Researcher: A lysine on a helix of this target sits between two aspartates of the nanobody. The target is the double-stranded RNA-binding domain of ribonuclease 3 from Brucella suis biovar 1.

Target sequence: DAKTELQEWAHQQGNVHPVYAILSRSGPDHDPLFLVEVTVKGFAPEKGEGRSKRIAEQSAAEAMLYREGV

Starting nanobody: QVQLQESGGGTVQPGGSLKLSCSAAPESISRFQSVGWFRQAPGQEREFVAGIIKIDGSTYYADSVKGRFTISRDNAMNAVYLQMNSVKAEDTAVYYCAADELIVPFDWGYLIDYWGQGTQVTVSS

The predicted pose of the binder on its target:
């Protein structure tokens, strides 16, 4: 999955790994929207959204992989 | 399933010291970016006490405990500690360890995924 791919990619870049942070949680309790930011040292951060923290993490990882041409 | 386990609770006299420990199993506490201590006295809402962020080691404290409590992380020992010094009657509460794989602001404690079962601290003469 994207989180695993990003972790492998980050390790290859300089033995670094991704760190995820919650930026916001919005919407009603039964239909939340999480915004998550992923950071890899030395690279600009990326963001992702999802109905769970896990989905938002995967979205952020996918966005970074896409941006970096992985 | 990862479970958090608190230890070190008990009875302590005012002005005394107590050290709480939080560990995780089957995975290590090192899995978590955010680890914090919260407490709840009877009839009160749960409140933040202290927290530590793995990536940069930043620590955060509630105003009521600043200068008296110290949070630290020792991944080799699979533990996050809360050193409680100069304790007061108002520190009497159940103390909960809480942890999240993401960086979570501690005033958003309701978003933290993993919670221990709690350990009682009683400050009494």
């Amino acid at each position: 999955d994207a989180k695993t791919e990003l972790q492998e990619w980050a390790h290859q870049q300089g033995n670094v790994h991704p760190v995820y942070a919650i930026l916001s949680r919005s919407g009603p309790d039964h239909d939340p929207l999480f915004l998550v930011e992923v950071t890899v040292k030395g690279f600009a951060p990326e963001k992702g959204e999802g109905r769970s923290k896990r989905i938002a993490e995967q979205s952020a990882a996918e966005a970074m992989l896409y941006r970096e041409g992985v | 399933q990862v479970q958090l386990q608190e230890s070190g609770g008990g009875t302590v006299q005012p002005g005394g010291s107590l050290k709480l420990s939080c560990s995780a199993a089957p995975e290590s506490i090192s899995r978590f970016q955010s680890v914090g201590w919260f407490r709840q006295a009877p009839g009160q809402e749960r409140e933040f006490v202290a927290g530590i962020i793995k990536i940069d080691g930043s620590t955060y404290y509630a105003d009521s405990v600043k200068g008296r409590f110290t949070i630290s992380r020792d991944n080799a020992m699979n533990a996050v500690y809360l050193q409680m010094n100069s304790v007061k009657a108002e520190d009497t509460a159940v103390y909960y360890c809480a942890a999240d794989e993401l960086i979570v602001p501690f005033d958003w404690g309701y978003l933290i995924d993993y919670w221990g079962q709690g350990t009682q601290v009683t400050v009494s003469s």

Numbering runs sequentially along each chain, not by an antibody scheme. How do the two meet?

Modeller: That lysine, the target's K53, forms salt bridges with D100 and D113 of the binder's CDR3. The same loop lies along the target strand around V19 to I22, while the binder's Q33 in CDR1 and I55 in CDR2 touch V19. All structures and binding effects here are computed, not measured. The best design so far serves as the template, and every mutation is in the binder.

Researcher: Does L102R leave predicted binding better or worse?

Modeller: Far worse. L102 nestles among the target's Y20, I22, V36 and E57, between strands and helix. The arginine variant has no reliable pose, so its contacts are unknown. A charge is probably costly in this largely nonpolar pocket, even with E57 nearby.

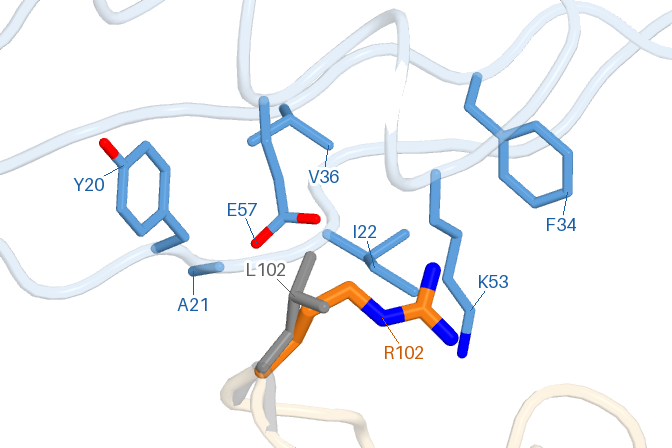
L102R laid onto the earlier pose near the target's Y20, I22, V36 and E57, with the old side chain gray, the new one orange and target residues blue. The close-ups each come from a single predicted structure, whose polar contacts are dashed; the discussion ignores those that don't recur across predictions.

Researcher: True or false: L102M changes predicted binding very little.

Modeller: False; it improves. Methionine keeps leucine's partners and adds the target's A21 and K53, while the binder's L111 gains the target's F34. A longer, flexible nonpolar chain seems to fill the pocket more fully. This variant becomes the template.

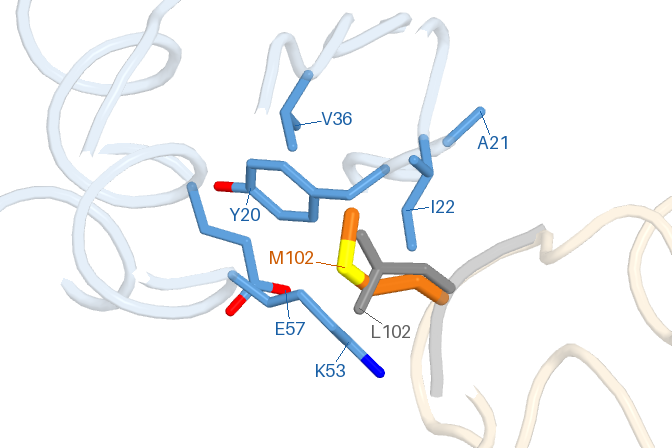
L102M among the target's Y20, A21, I22, V36, K53 and E57.

Researcher: True or false: D113W would boost predicted affinity.

Modeller: False; it drops sharply. Tryptophan still rests against the target's K53, but the salt bridge is gone. Nonpolar contact appears to be a poor substitute for that charge pairing.

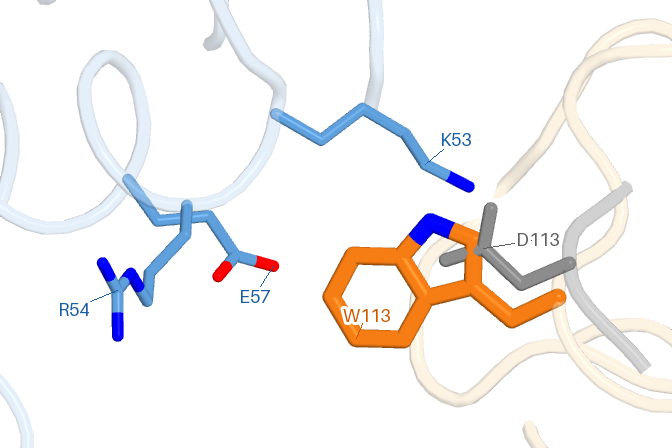
D113W beside the target's K53, R54 and E57.

Researcher: What is your best estimate for I55L: does it strengthen, weaken or preserve binding?

Modeller: Preserves it, by this estimate. Both isomers touch the target's V19 from CDR2, and the contact seems indifferent to their branching. The template keeps I55.

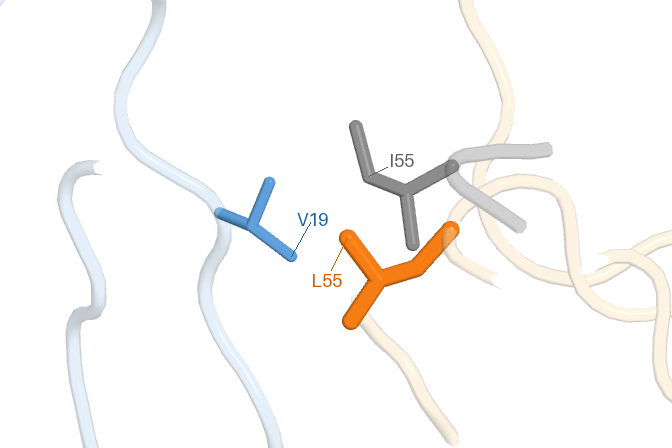
I55L next to the target's V19.

Researcher: Is I103L expected to bind better or worse than the template?

Modeller: Worse. Either residue covers the target's V19 and A21 and makes backbone hydrogen bonds to the backbone of Y20 and I22, though the binder's W108 now loses the target's S24. Isoleucine's beta branch favors an extended backbone, which may suit this strand pairing.

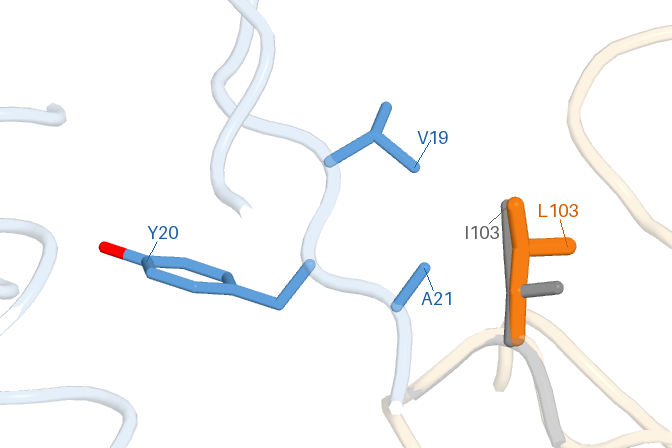
I103L along the target's V19, Y20 and A21.

Researcher: True or false: Y110W makes little difference to modelled binding.

Modeller: True. Tyrosine only grazes the target's R25, and tryptophan lies against it more fully. Aromatic rings often pair well with arginine, but the extra contact brings no clear gain, so Y110 stays.

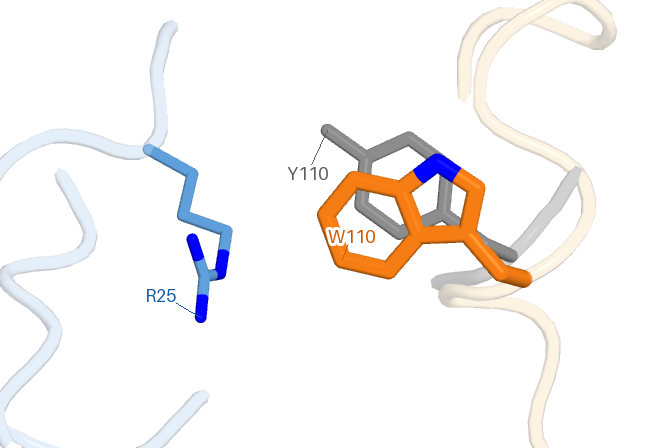
Y110W beside the target's R25.

Researcher: True or false: V104T should raise affinity.

Modeller: False; predicted affinity goes down. Threonine has valine's shape and still meets the target's I22, but swaps a methyl for a hydroxyl. That polar group is presumably a poorer neighbor for a hydrocarbon side chain.

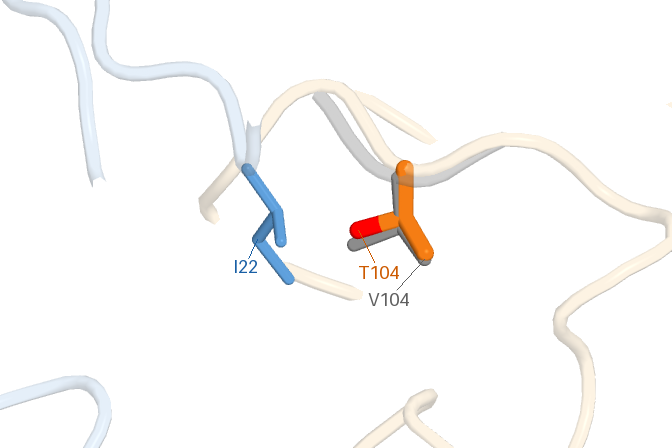
V104T against the target's I22.

Researcher: Would you estimate that M102I strengthens, weakens or preserves binding?

Modeller: Weakens, by this estimate. Isoleucine retains the target's Y20, I22 and E57 but loses A21, V36 and K53. Being shorter and branched near the backbone, it apparently cannot reach as far.

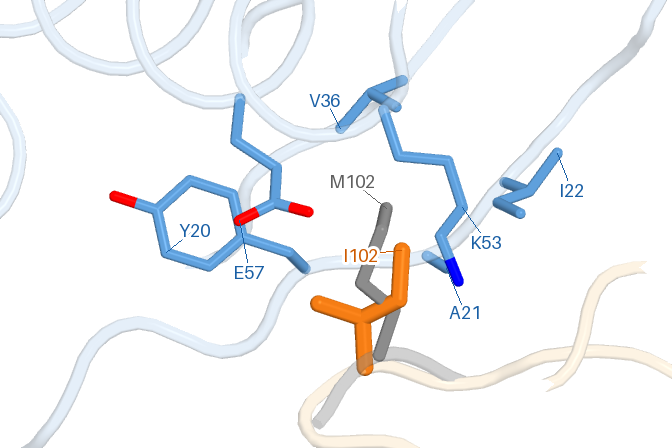
M102I among the target's Y20, A21, I22, V36, K53 and E57.

Researcher: Tell me whether L111F comes out better or worse.

Modeller: Worse, in the prediction. Phenylalanine keeps the target's I22 and R25 and the backbone hydrogen bond to K53, yet loses F34. The rigid ring may fit this space less well than leucine does.

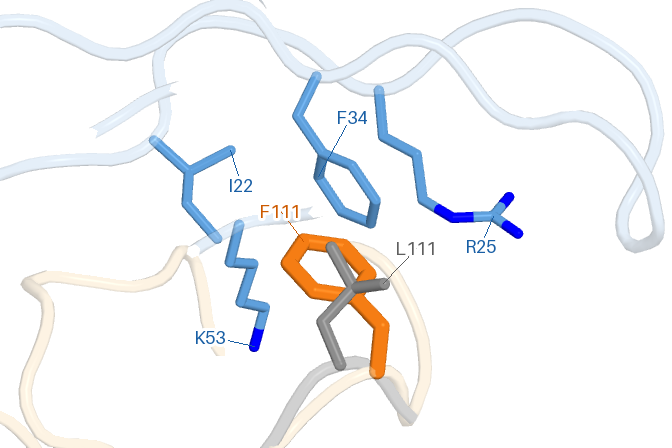
L111F near the target's I22, R25, F34 and K53.

Researcher: True or false: M102I+I103N barely alters predicted binding.

Modeller: False; it deteriorates greatly, and no dependable pose emerges. M102I is already unfavorable alone. Asparagine probably adds to the damage by putting a polar amide where isoleucine covers the target's V19 and A21, though it is not tested alone.

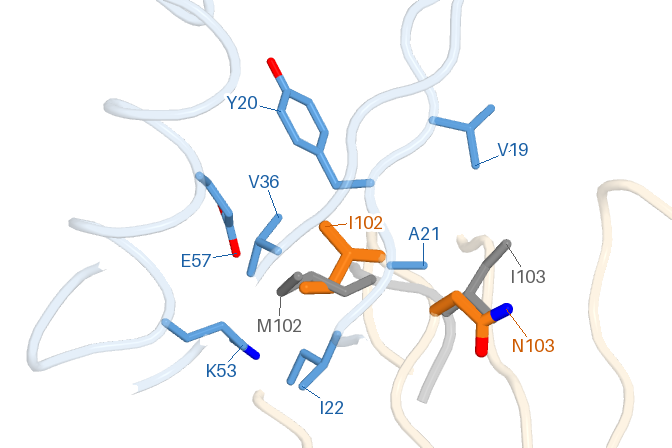
M102I+I103N with the target's V19 to I22, V36, K53 and E57.

Researcher: True or false: W108L would lift predicted affinity.

Modeller: True, it goes up, and this is the new template. Tryptophan lies against the target's I22, L23 and S24, whereas leucine makes no lasting contact. The contacts do not explain the gain; perhaps the loop settles more easily without a bulky ring.

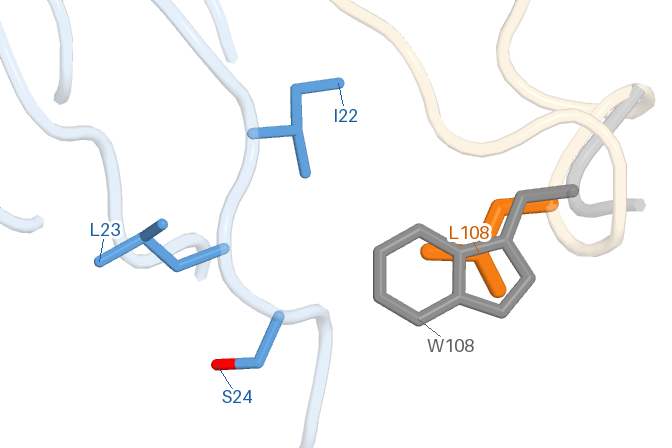
W108L near the target's I22, L23 and S24.

Researcher: What is your estimate for I55Q+E101D?

Modeller: It strengthens binding, by this estimate, and both mutations join the template. I55 by now only brushes the target's V19; glutamine brushes V19 and T39. Neither acid at binder position 101 holds a target contact, but the binder's P105 comes to rest on the target's I22. A subtle loop adjustment is plausible, and neither mutation can take the credit alone.

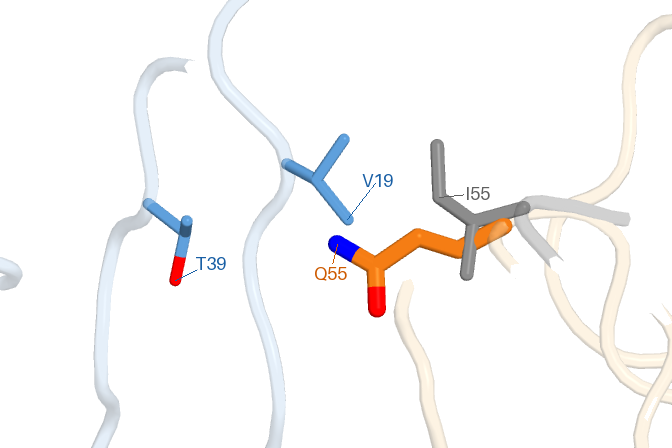
I55Q beside the target's V19 and T39.

Researcher: Does M102W make modelled binding better or worse?

Modeller: Worse. Tryptophan reaches the same target residues as methionine, but the binder's L111 loses its backbone hydrogen bond to the target's K53. The large ring may push the neighboring loop out of place.

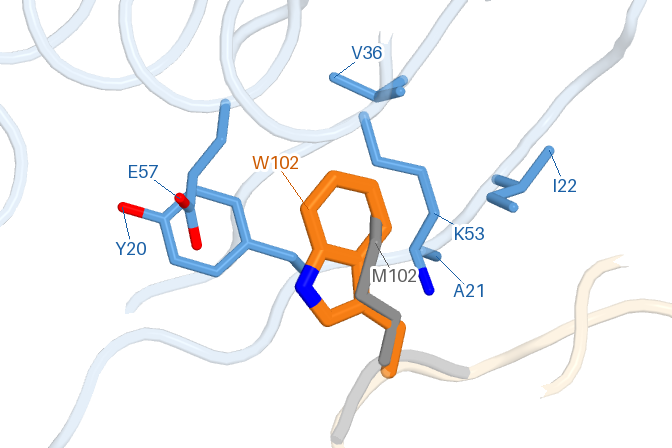
M102W among the target's Y20, A21, I22, V36, K53 and E57.

Researcher: True or false: L108F leaves predicted binding nearly unchanged.

Modeller: False; it deteriorates. In this template leucine skims the target's I22, and phenylalanine skims S24 instead. Such faint contacts explain little, but leucine now outperforms both aromatics tried here, which suggests that ring bulk is unhelpful.

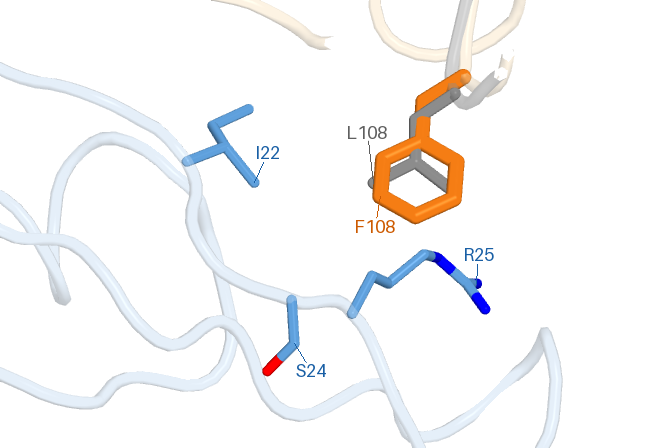
L108F near the target's I22, S24 and R25.

Researcher: True or false: I103P is expected to increase affinity.

Modeller: False; predicted affinity falls steeply, with no trustworthy pose. Proline lacks a backbone amide hydrogen and constrains the chain, so it probably disrupts the pairing that I103 makes with the target's Y20 and I22.

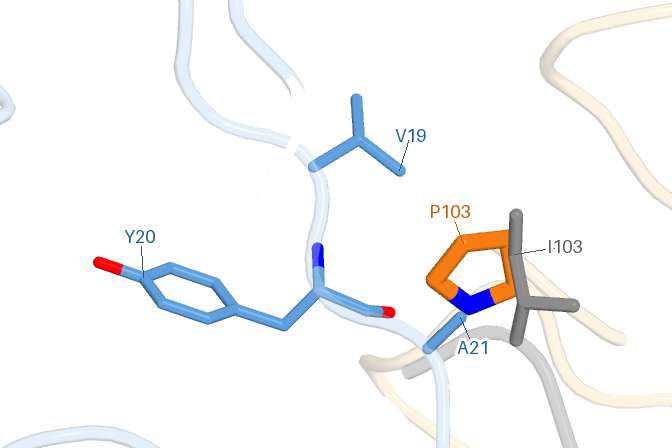
I103P laid onto the earlier pose by the target's V19, Y20 and A21.

Researcher: Does Q55I+M102G strengthen, weaken or preserve binding?

Modeller: Weakens it, by this estimate. Glycine vacates the pocket, keeping only a light touch on the target's Y20, and I55 has no stable contact. Around the target's R25, the binder's L108 moves in, L111 lets go, and Y110 trades packing for a hydrogen bond. The empty pocket is the likely cause, but the two effects are not separated.

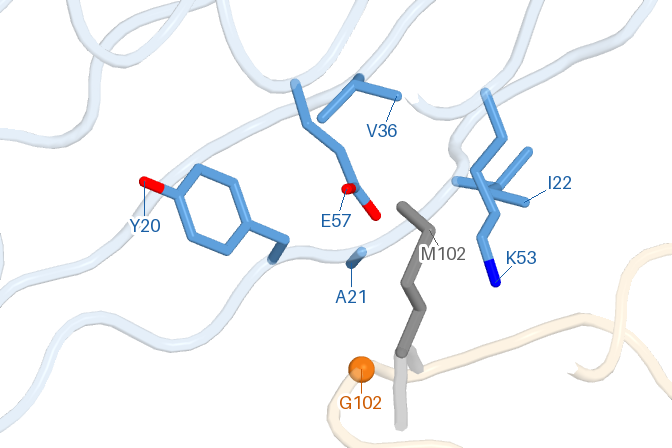
M102G amid the target's Y20, A21, I22, V36, K53 and E57.

Researcher: Is M102Y+Y110Q predicted to be better or worse?

Modeller: Far worse. Y102 gains a hydrogen bond to the target's E57 but misses A21 and V36, and Q110 gives up the target's R25. The binder's Q55 takes over the target's V19 from Q33, while P105 loses I22 and L111 loses F34. The interface seems to shift broadly, and either mutation could contribute.

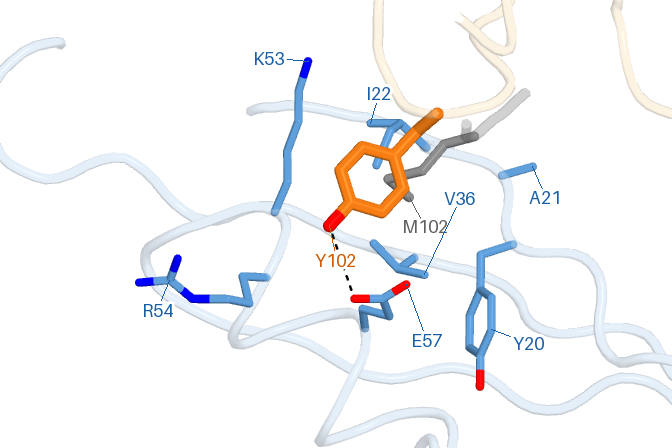
M102Y near the target's Y20, I22, V36, K53 and E57.

Researcher: True or false: I103L, on the present template, has little effect on predicted binding.

Modeller: False; it deteriorates greatly, more than on the earlier template. Local contacts and backbone hydrogen bonds survive again, but the binder's P105, Y110 and L111 lose the target's I22, R25 and F34, respectively. Isoleucine may help position the rest of CDR3.

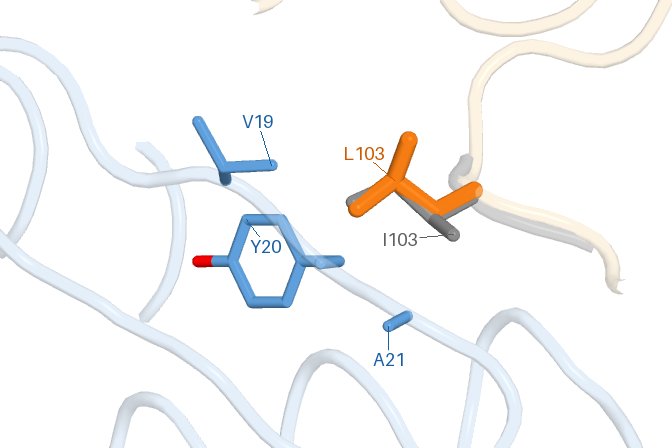
I103L against the target's V19, Y20 and A21.

Researcher: Which design comes out best overall?

Modeller: The one carrying I55Q+E101D+L102M+W108L. It is predicted to bind far better than the starting nanobody, with a confidently modelled interface.

Final sequence: QVQLQESGGGTVQPGGSLKLSCSAAPESISRFQSVGWFRQAPGQEREFVAGIIKQDGSTYYADSVKGRFTISRDNAMNAVYLQMNSVKAEDTAVYYCAADDMIVPFDLGYLIDYWGQGTQVTVSS

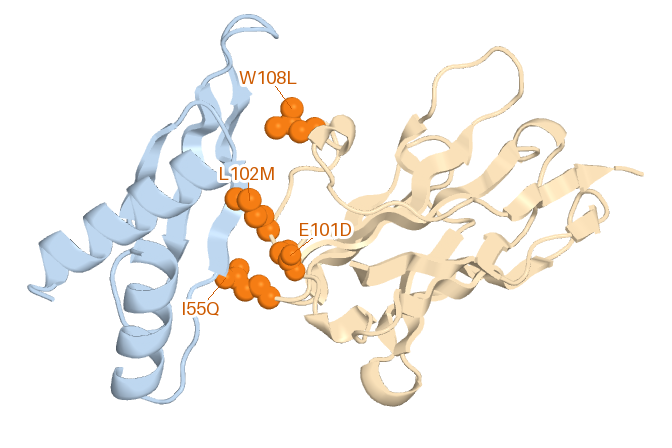
The final complex, with the target pale blue, the binder pale orange and side chains that differ from the start as orange spheres.

Researcher: So what does this target want from a binder?

Modeller: The predictions favor a CDR3 that pairs with the target's strand and fills the pocket beside it. That means flexible, nonpolar methionine at binder position 102, beta-branched isoleucine at 103 with its backbone free to hydrogen bond, and nonpolar valine at 104 against the target's I22. Leucine at 111 suits the target's I22, R25 and F34. The binder's D100 and D113 pair with the target's K53, though only D113 is probed. Either tyrosine or tryptophan at 110 serves near R25, leucine is preferred at 108, and Q55 and D101 are supported only as a pair.

The predictions disfavor a positive charge, a bulky ring or a short side chain at 102, leucine or proline at 103, a hydroxyl at 104, aromatics at 108 and 111, and trading the charge at 113 for bulk.